The starting design is a 116-residue nanobody modelled against a plasmid stabilization protein from Campylobacterales, where it lies across a helix, several strands and the nearby loops. Every structure and verdict here comes from computed interfaces, with no affinity measured.

Target sequence: MKIVYEEHFVKSLKNILSYIALDKKSAAKTFKSKLITHIGQIPNNPKMYKKSFYSNDETYRDMAFQGYTVTYKIEQTEIKILEIFKWQDK

Starting binder sequence: QLQLVESGGGLVQAGGSLRLSCTASGSYYRAGWFRQGPGKEREFVAVISAYTGLLYYVDSVKGRFTISRDNAKNTLYLQMNSLKSEDTAVYYCAAATSPAQGFDYWGKGTRVTVSS

Here is the predicted structure of the unmutated complex.
């Protein structure tokens, strides 16, 4: 089962990394490395993260990562990584 | 900069319906509704992603509340059906203009009171 990064996820991740890098470039590199590692584990256990708030469809899942939410969809031959966003409320 | 103006709150009997509106003065990445009940912390209710169209709901409102958007009016809606006394709260429209930051822009709120 392979991982497919959707265009919106890639654009959003670039935005997030640029934001983190404004404070500290090394933090952005660490964030990306750890995030990709966590996403890489999904094919081994696709249902390991909680069901998405998005839908009653059990194939949508939300991974929490450092205050961000990554929404992905489990399909027959692939894991689609749909979007990433900050969930923080102030 | 981004301004959010809510409307549609009021008094309604349990089992009834209300529709909240939120008009935005500009573009956003995500927008949604939060609420704060008496003596409680503010909680997430429903959010829409402007780019993906993905809708997010807290479990307690799934099947009863529907978030939607009118792009021509730049207006966000929350249709609240089958209202319960537990839904009594001030409802806030909130928006995020970046995926890197949370909800940075907030309306003043509109009060919803559900009587039994």
């Amino acid at each position: 089962m392979k991982i497919v990064y959707e265009e919106h996820f890639v654009k959003s991740l670039k935005n997030i990394l640029s934001y983190i890098a404004l404070d500290k470039k090394s933090a952005a590199k660490t964030f990306k490395s750890k995030l990709i590692t966590h996403i890489g584990q999904i094919p081994n256990n696709p249902k390991m993260y909680k069901k998405s708030f998005y839908s009653n469809d059990e194939t949508y899942r939300d991974m929490a990562f450092q205050g961000y939410t990554v929404t992905y969809k489990i399909e027959q031959t692939e894991i689609k990584i749909l979007e990433i966003f900050k969930w923080q409320d102030k | 900069q981004l301004q959010l103006v809510e409307s549609g709150g009021g008094l309604v009997q349990a089992g009834g319906s209300l529709r909240l509106s939120c008009t935005a003065s500009g573009s956003y990445y995500r927008a949604g509704w939060f609420r704060q009940g008496p003596g409680k912390e503010r909680e997430f209710v429903a959010v829409i992603s402007a780019y993906t169209g993905l809708l997010y709901y807290v479990d307690s409102v799934k099947g009863r509340f529907t978030i939607s958007r009118d792009n021509a009016k730049n207006t966000l809606y929350l249709q609240m059906n089958s209202l319960k006394s537990e839904d009594t709260a001030v409802y806030y429209c909130a928006a995020a203009t970046s995926p890197a930051q949370g909800f940075d822009y907030w309306g003043k709120g509109t009060r919803v009171t559900v009587s039994s």

Numbering runs sequentially along each chain, not by an antibody scheme. The binder's Pro99, Ala100 and Gln101 rest along the target helix from Ser12 to Tyr19. Binder Arg30 lies against target Phe85, while binder Ser49 and Thr52 hydrogen-bond to target Glu83. Each variant is built on and compared with the current lead, initially this design.

Would you expect tyrosine 51 to histidine, tyrosine 56 to asparagine, alanine 100 to isoleucine and glutamine 101 to aspartate to help this binder engage the target?

Prediction: No, together they should greatly hinder engagement. The original residues touch the target's His8, Ile16, Tyr19, Phe53 and Tyr54. The variant cannot be placed reliably, so no single change can be blamed.

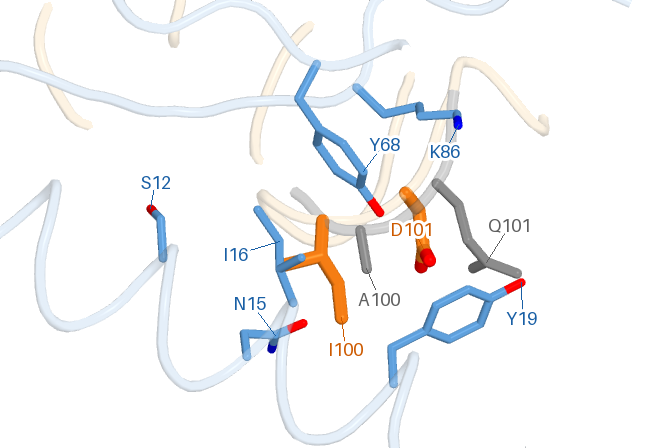
Alanine 100 to isoleucine and glutamine 101 to aspartate, laid onto the earlier pose, with old side chains gray, new ones orange and target residues, including Ile16 and Tyr19, blue. Each close-up shows one of several predicted models, with close polar atoms joined by dashes; a bond that most other predictions lack is treated as absent in the text.

Can I order arginine 30 to tyrosine, leucine 54 to tyrosine, proline 99 to valine and glutamine 101 to aspartate without worrying about losing binding?

Prediction: No, binding likely drops sharply. In the lead, binder Arg30 and Pro99 both hydrogen-bond to the backbone of target Lys86. Disturbing them may matter, but the variant has no dependable pose to check.

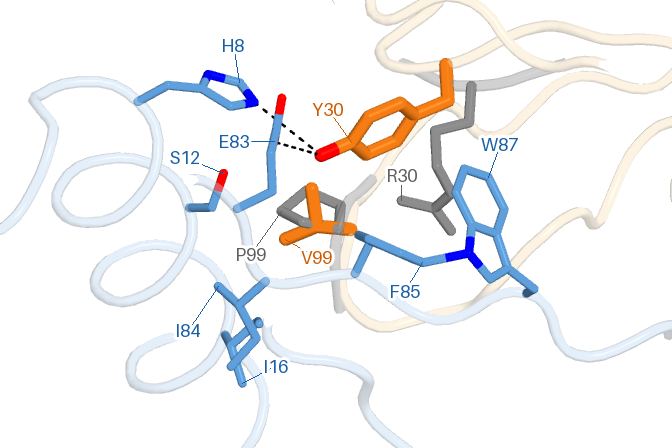
Proline 99 to valine and arginine 30 to tyrosine, near target Ser12, Ile16 and Phe85.

I'm deciding whether to order the serine 49 to leucine variant. Is it predicted to bind better or worse than the current lead?

Prediction: Far better, and it becomes the lead. Serine's hydrogen bond to target Glu83 gives way to leucine packing against Glu83 and Phe85, suggesting that this spot prefers nonpolar bulk. Binder Tyr56 also gains a hydrogen bond to target Asp62, while binder Tyr29 loses those to target His8 and Ser12.

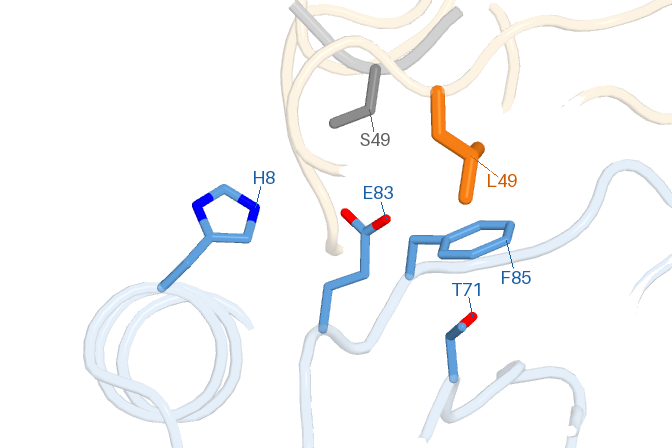
Serine 49 to leucine, beside target Glu83 and Phe85.

How does a variant with arginine 30 to tyrosine, leucine 54 to glutamine, proline 99 to aspartate and phenylalanine 103 to tyrosine compare with the current lead in predicted affinity?

Prediction: It falls far short, and no convincing pose emerges. Binder Pro99 normally nestles against target Ile16 and Phe85, plausibly a poor home for a charge, though the other changes could be responsible.

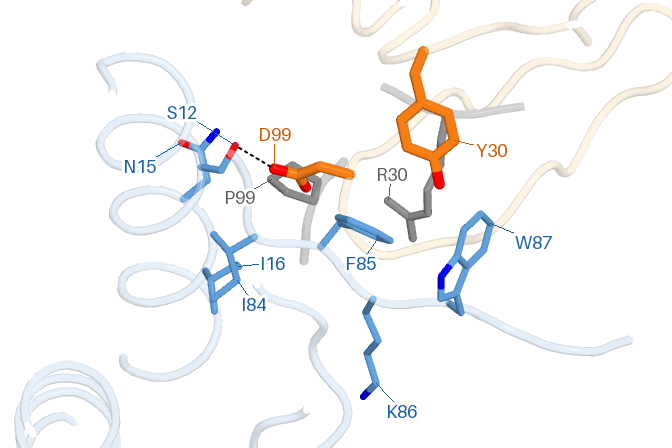
Proline 99 to aspartate and arginine 30 to tyrosine, near target Ile16, Phe85 and Lys86.

Would you expect tyrosine 56 to arginine to help engagement?

Prediction: No, engagement seems unaffected, and the lead keeps tyrosine. Tyrosine hydrogen-bonds to target Asp62 and leans on Trp87. Arginine instead forms a salt bridge with Asp62 and a hydrogen bond to target Thr71, apparently an even trade.

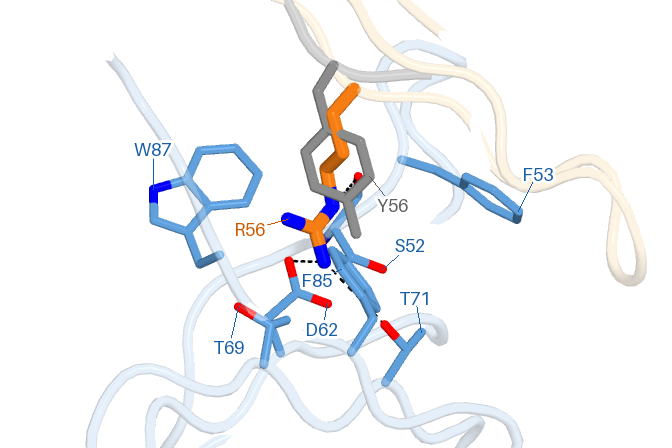
Tyrosine 56 to arginine, among target Asp62, Thr71 and Trp87.

Can I order threonine 52 to arginine without risking binding?

Prediction: No, binding likely drops. Threonine fits against target Leu82 and Glu83 and hydrogen-bonds to the latter. Arginine gives these up for a salt bridge with target Glu6, which seems not to repay the loss of a close fit.

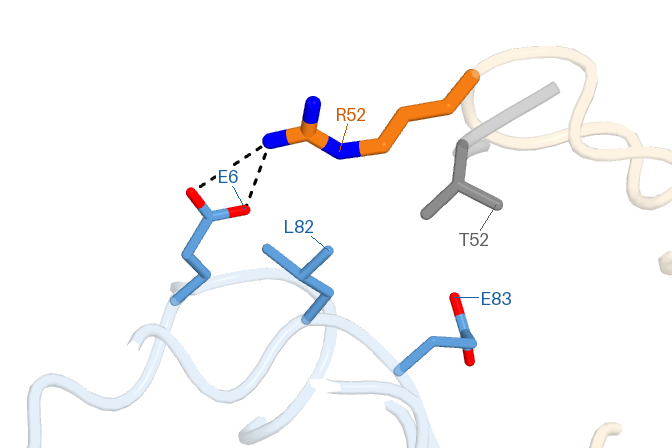
Threonine 52 to arginine, with target Glu6, Leu82 and Glu83.

I'm considering arginine 30 to tyrosine, leucine 49 to tyrosine, tyrosine 56 to asparagine and alanine 100 to tyrosine together. Should I expect better or worse binding?

Prediction: Far worse. Three large rings replace residues that touch the target's Glu83, Phe85, Ile16 and Tyr19, and the tyrosine bonded to target Asp62 is gone. Crowding is plausible, but without a trustworthy pose it remains a guess.

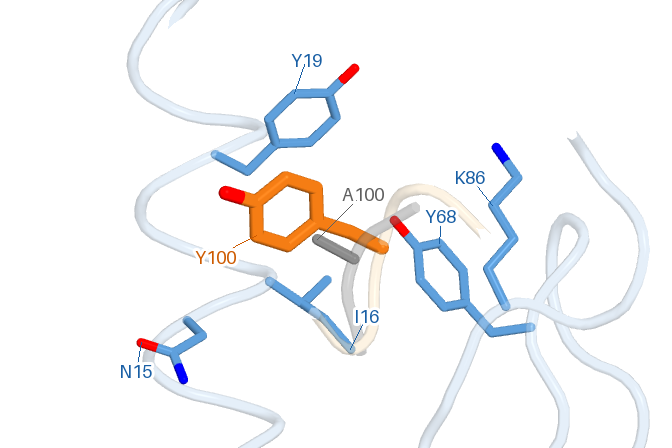
Alanine 100 to tyrosine, near target Ile16, Tyr19 and Tyr68.

When you have a moment, how does tyrosine 29 to asparagine compare with the current lead in predicted affinity?

Prediction: It outperforms the lead and is carried forward alongside Leu49. Tyrosine rests on target His8, whereas asparagine only grazes target Phe85, so the benefit may be indirect. Binder Thr52 gains a backbone hydrogen bond to target Glu83, and binder Leu55 gains one to target Tyr54, as though the smaller residue lets the binder settle differently.

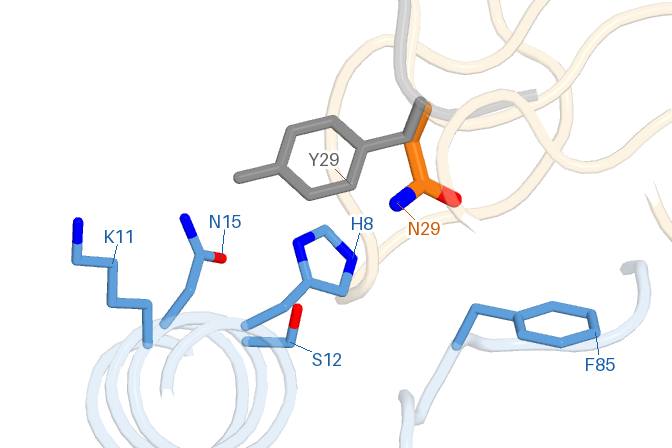
Tyrosine 29 to asparagine, near target His8, Ser12 and Phe85.

Would you expect serine 98 to threonine to help this binder engage?

Prediction: No, engagement seems unchanged, so serine stays. Its hydrogen bond to target Asn15 dwindles to a faint contact with threonine, which suggests that the bond contributes little.

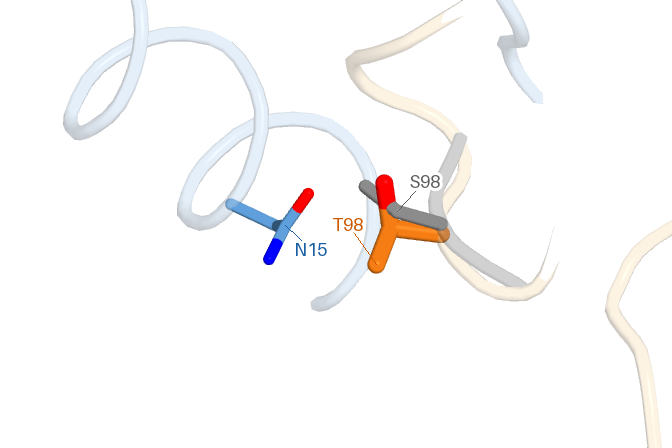
Serine 98 to threonine, beside target Asn15.

Can I order arginine 30 to asparagine, tyrosine 51 to lysine, leucine 55 to threonine and tyrosine 56 to asparagine without losing binding?

Prediction: No, binding likely falls steeply. The replaced residues cover a broad stretch of the target, including His8, Tyr54, Asp62 and Phe85. The variant finds no reliable placement, leaving each change's share unknown.

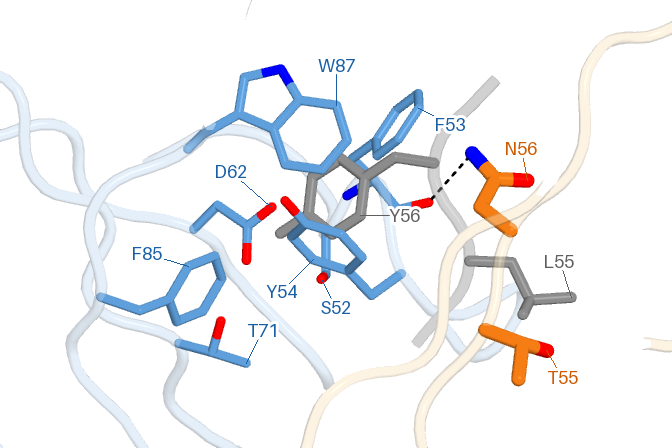
Tyrosine 56 to asparagine and leucine 55 to threonine, near target Phe53, Tyr54 and Asp62.

I'm weighing tyrosine 56 to asparagine on its own. Is it expected to bind better or worse?

Prediction: Worse; modelled binding drops. In this lead, tyrosine touches the target's Ser52, Phe53, Phe85 and Trp87 and hydrogen-bonds to Asp62. Asparagine reaches only Phe53, bonding to its backbone. Since the long arginine is tolerated, reach toward Asp62 seems to matter.

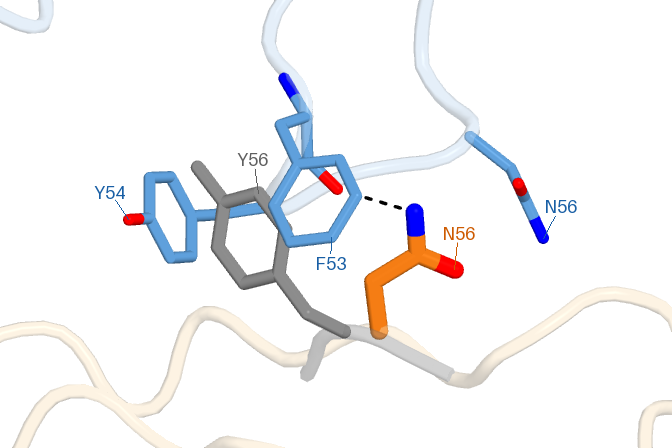
Tyrosine 56 to asparagine, with the old binder laid onto the new pose, near target Phe53 and Tyr54.

How does arginine 30 to asparagine alone compare with the current lead in computed affinity?

Prediction: It falls short. Arginine lies along target Phe85 and hydrogen-bonds to the Lys86 backbone. Asparagine, probably too short for either job, merely brushes target Glu83 and Phe85.

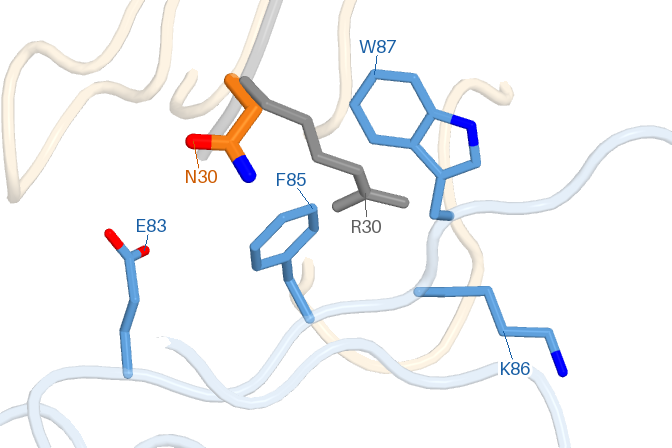
Arginine 30 to asparagine, with target Glu83, Phe85 and Lys86.

Would you expect alanine 100 to aspartate to help engagement?

Prediction: No, it should hinder engagement badly. Both residues sit against target Ile16 and Tyr19, but a carboxylate likely pays heavily for shedding water on so nonpolar a surface. Nearby, binder Ser98 and Pro99 lose contacts with target Asn15, as does binder Gln101 with target Tyr19.

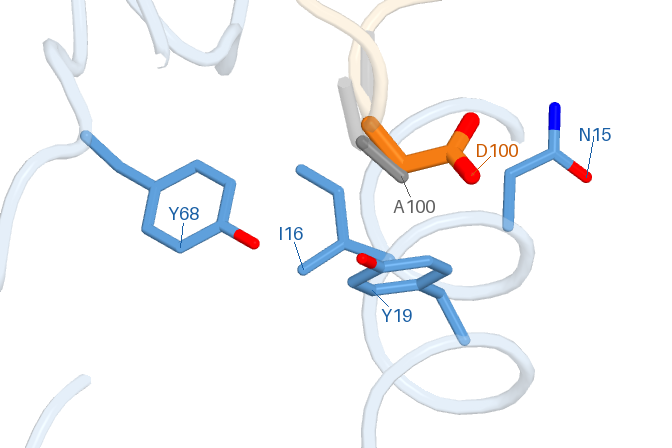
Alanine 100 to aspartate, beside target Asn15, Ile16 and Tyr19.

Can I order tyrosine 51 to serine without worrying about binding?

Prediction: No, binding likely drops a great deal. Tyrosine packs against target His8 and Glu83 and hydrogen-bonds to Glu6. Serine still touches His8 and bonds to Glu83, but neighboring binder Thr52 loses its own hydrogen bonds to Glu83 and its contact with target Leu82.

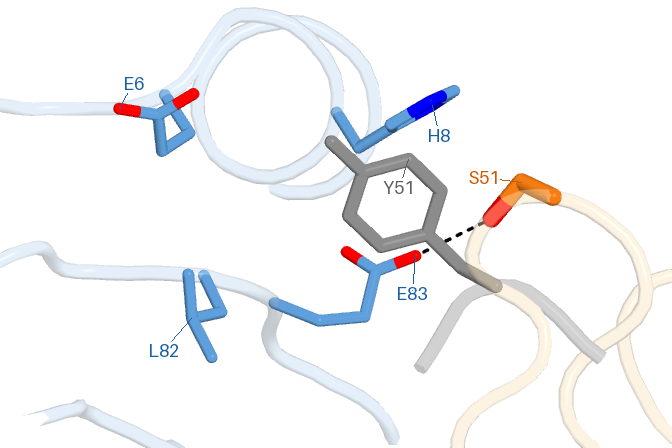
Tyrosine 51 to serine, among target Glu6, His8, Leu82 and Glu83.

I'm deciding on arginine 30 to lysine. Is it predicted to bind better or worse than the current lead?

Prediction: Worse. Lysine preserves the positive charge, the packing against target Phe85 and the hydrogen bond to the target's Lys86 backbone, so the contacts do not explain the decline.

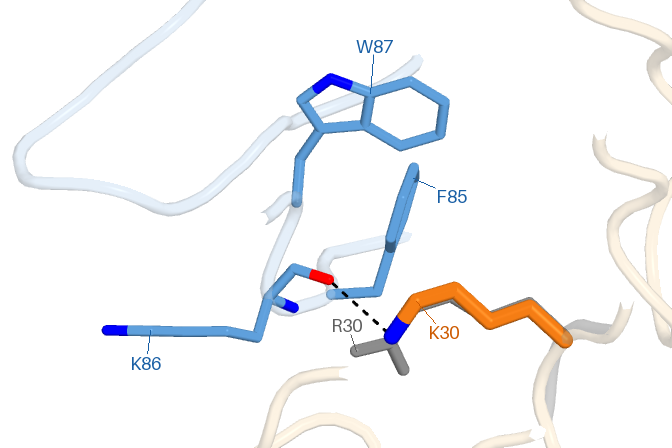
Arginine 30 to lysine, beside target Phe85, Lys86 and Trp87.

Could you tell me how tyrosine 51 to glutamine compares with the current lead in predicted affinity?

Prediction: It falls far below the lead. Glutamine keeps the contact with target His8 but not those with Glu6 or Glu83, and binder Thr52 loses the same interactions as in the serine variant. The aromatic ring may help hold this loop in place.

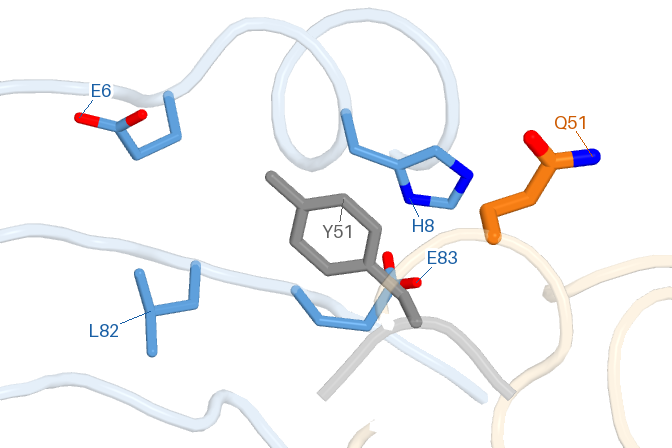
Tyrosine 51 to glutamine, among target Glu6, His8, Leu82 and Glu83.

Would you expect leucine 49 to phenylalanine to help this binder engage the target?

Prediction: No, it should strongly hinder engagement. Phenylalanine touches target Glu83 and Phe85 as leucine does, but binder Tyr51 loses target Glu6 and Glu83, and binder Thr52 loses target Leu82. The ring may overfill a space that serine leaves underfilled.

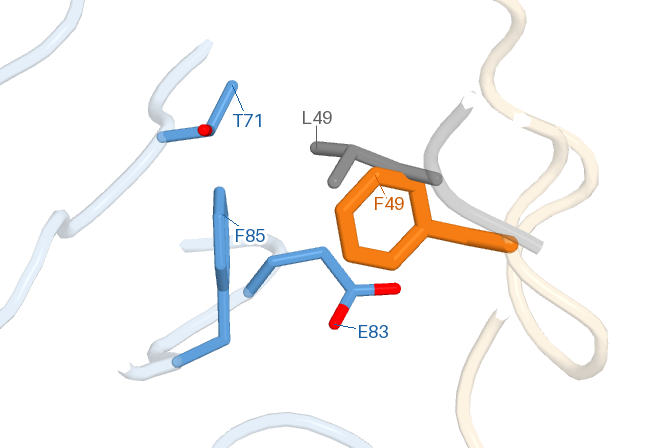
Leucine 49 to phenylalanine, near target Thr71, Glu83 and Phe85.

Can I order alanine 31 to methionine, leucine 55 to isoleucine, tyrosine 56 to phenylalanine and glutamine 101 to lysine without losing binding?

Prediction: Yes, binding should improve, and all four changes enter the lead. Binder Phe56 lacks tyrosine's hydrogen bond but packs against target Asp62, Thr69, Phe85 and Trp87. Binder Ile55 gives up leucine's backbone bond and only skims target Tyr54. Lysine rests on target Tyr19 as glutamine does, and binder position 31 has no lasting target contact before or after. No one change can take the credit.

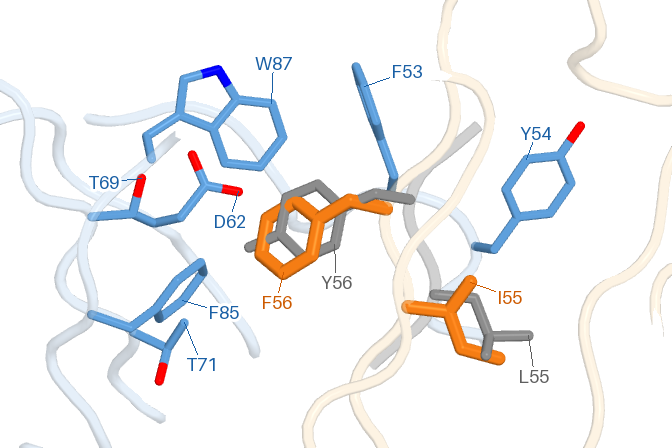
Tyrosine 56 to phenylalanine and leucine 55 to isoleucine, near target Tyr54, Asp62, Phe85 and Trp87.

I'm thinking of ordering phenylalanine 56 to leucine. Should it bind better or worse than the current lead?

Prediction: Far worse; modelled binding drops sharply. Leucine keeps target Trp87 but leaves Asp62, Thr69 and Phe85 for the target's Phe53 and Tyr54. This resembles the asparagine variant, suggesting that nonpolar character cannot make up for lost reach.

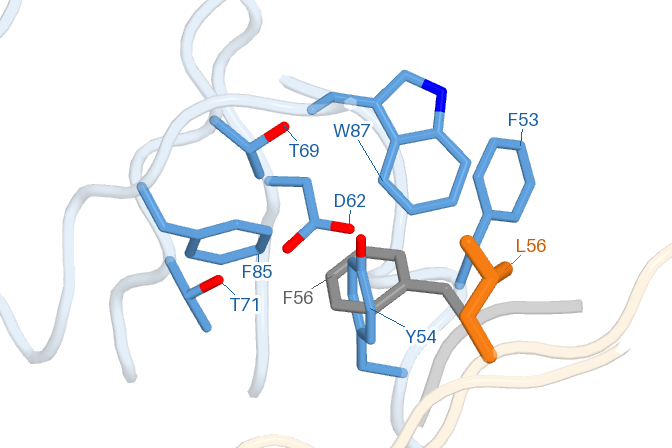
Phenylalanine 56 to leucine, among target Phe53, Tyr54, Asp62, Phe85 and Trp87.

Which design ranks highest overall?

Prediction: The one carrying Asn29, Met31, Leu49, Ile55, Phe56 and Lys101. It ranks far above the start, with a confidently modelled interface.

Final binder sequence: QLQLVESGGGLVQAGGSLRLSCTASGSYNRMGWFRQGPGKEREFVAVILAYTGLIFYVDSVKGRFTISRDNAKNTLYLQMNSLKSEDTAVYYCAAATSPAKGFDYWGKGTRVTVSS

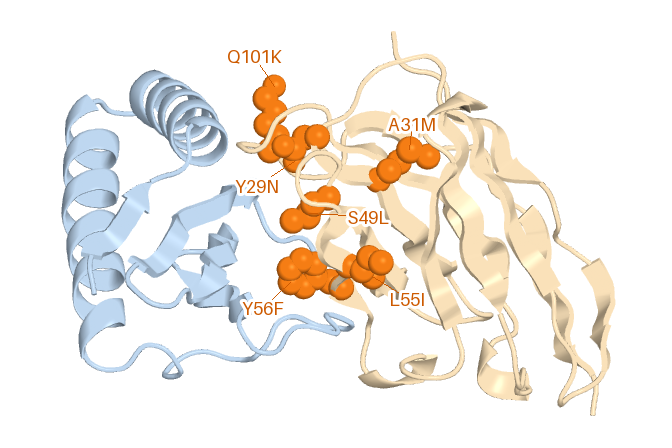
The whole final complex, with the target pale blue, the binder pale orange and side chains that differ from the start as orange spheres.

What does this target want from a binder?

The predictions favor a well-fitted cover over the target's Glu83, Phe85 and Trp87. On the binder, that means a medium-sized nonpolar leucine at 49, arginine at 30 reaching the target's Lys86 backbone, and an aromatic tyrosine at 51 beside a compact, hydrogen-bonding threonine at 52. Position 56 appears to need enough length to meet target Asp62, as tyrosine, arginine and phenylalanine all do. Against the target helix, the best design retains the compact, uncharged Pro99 and Ala100, although the proline is never changed alone. Asparagine is preferred to tyrosine at 29, and 98 accepts serine or threonine.

The predictions disfavor serine or phenylalanine at 49, shorter side chains at 30 or 56, loss of the ring at 51, arginine at 52 and a negative charge at 100.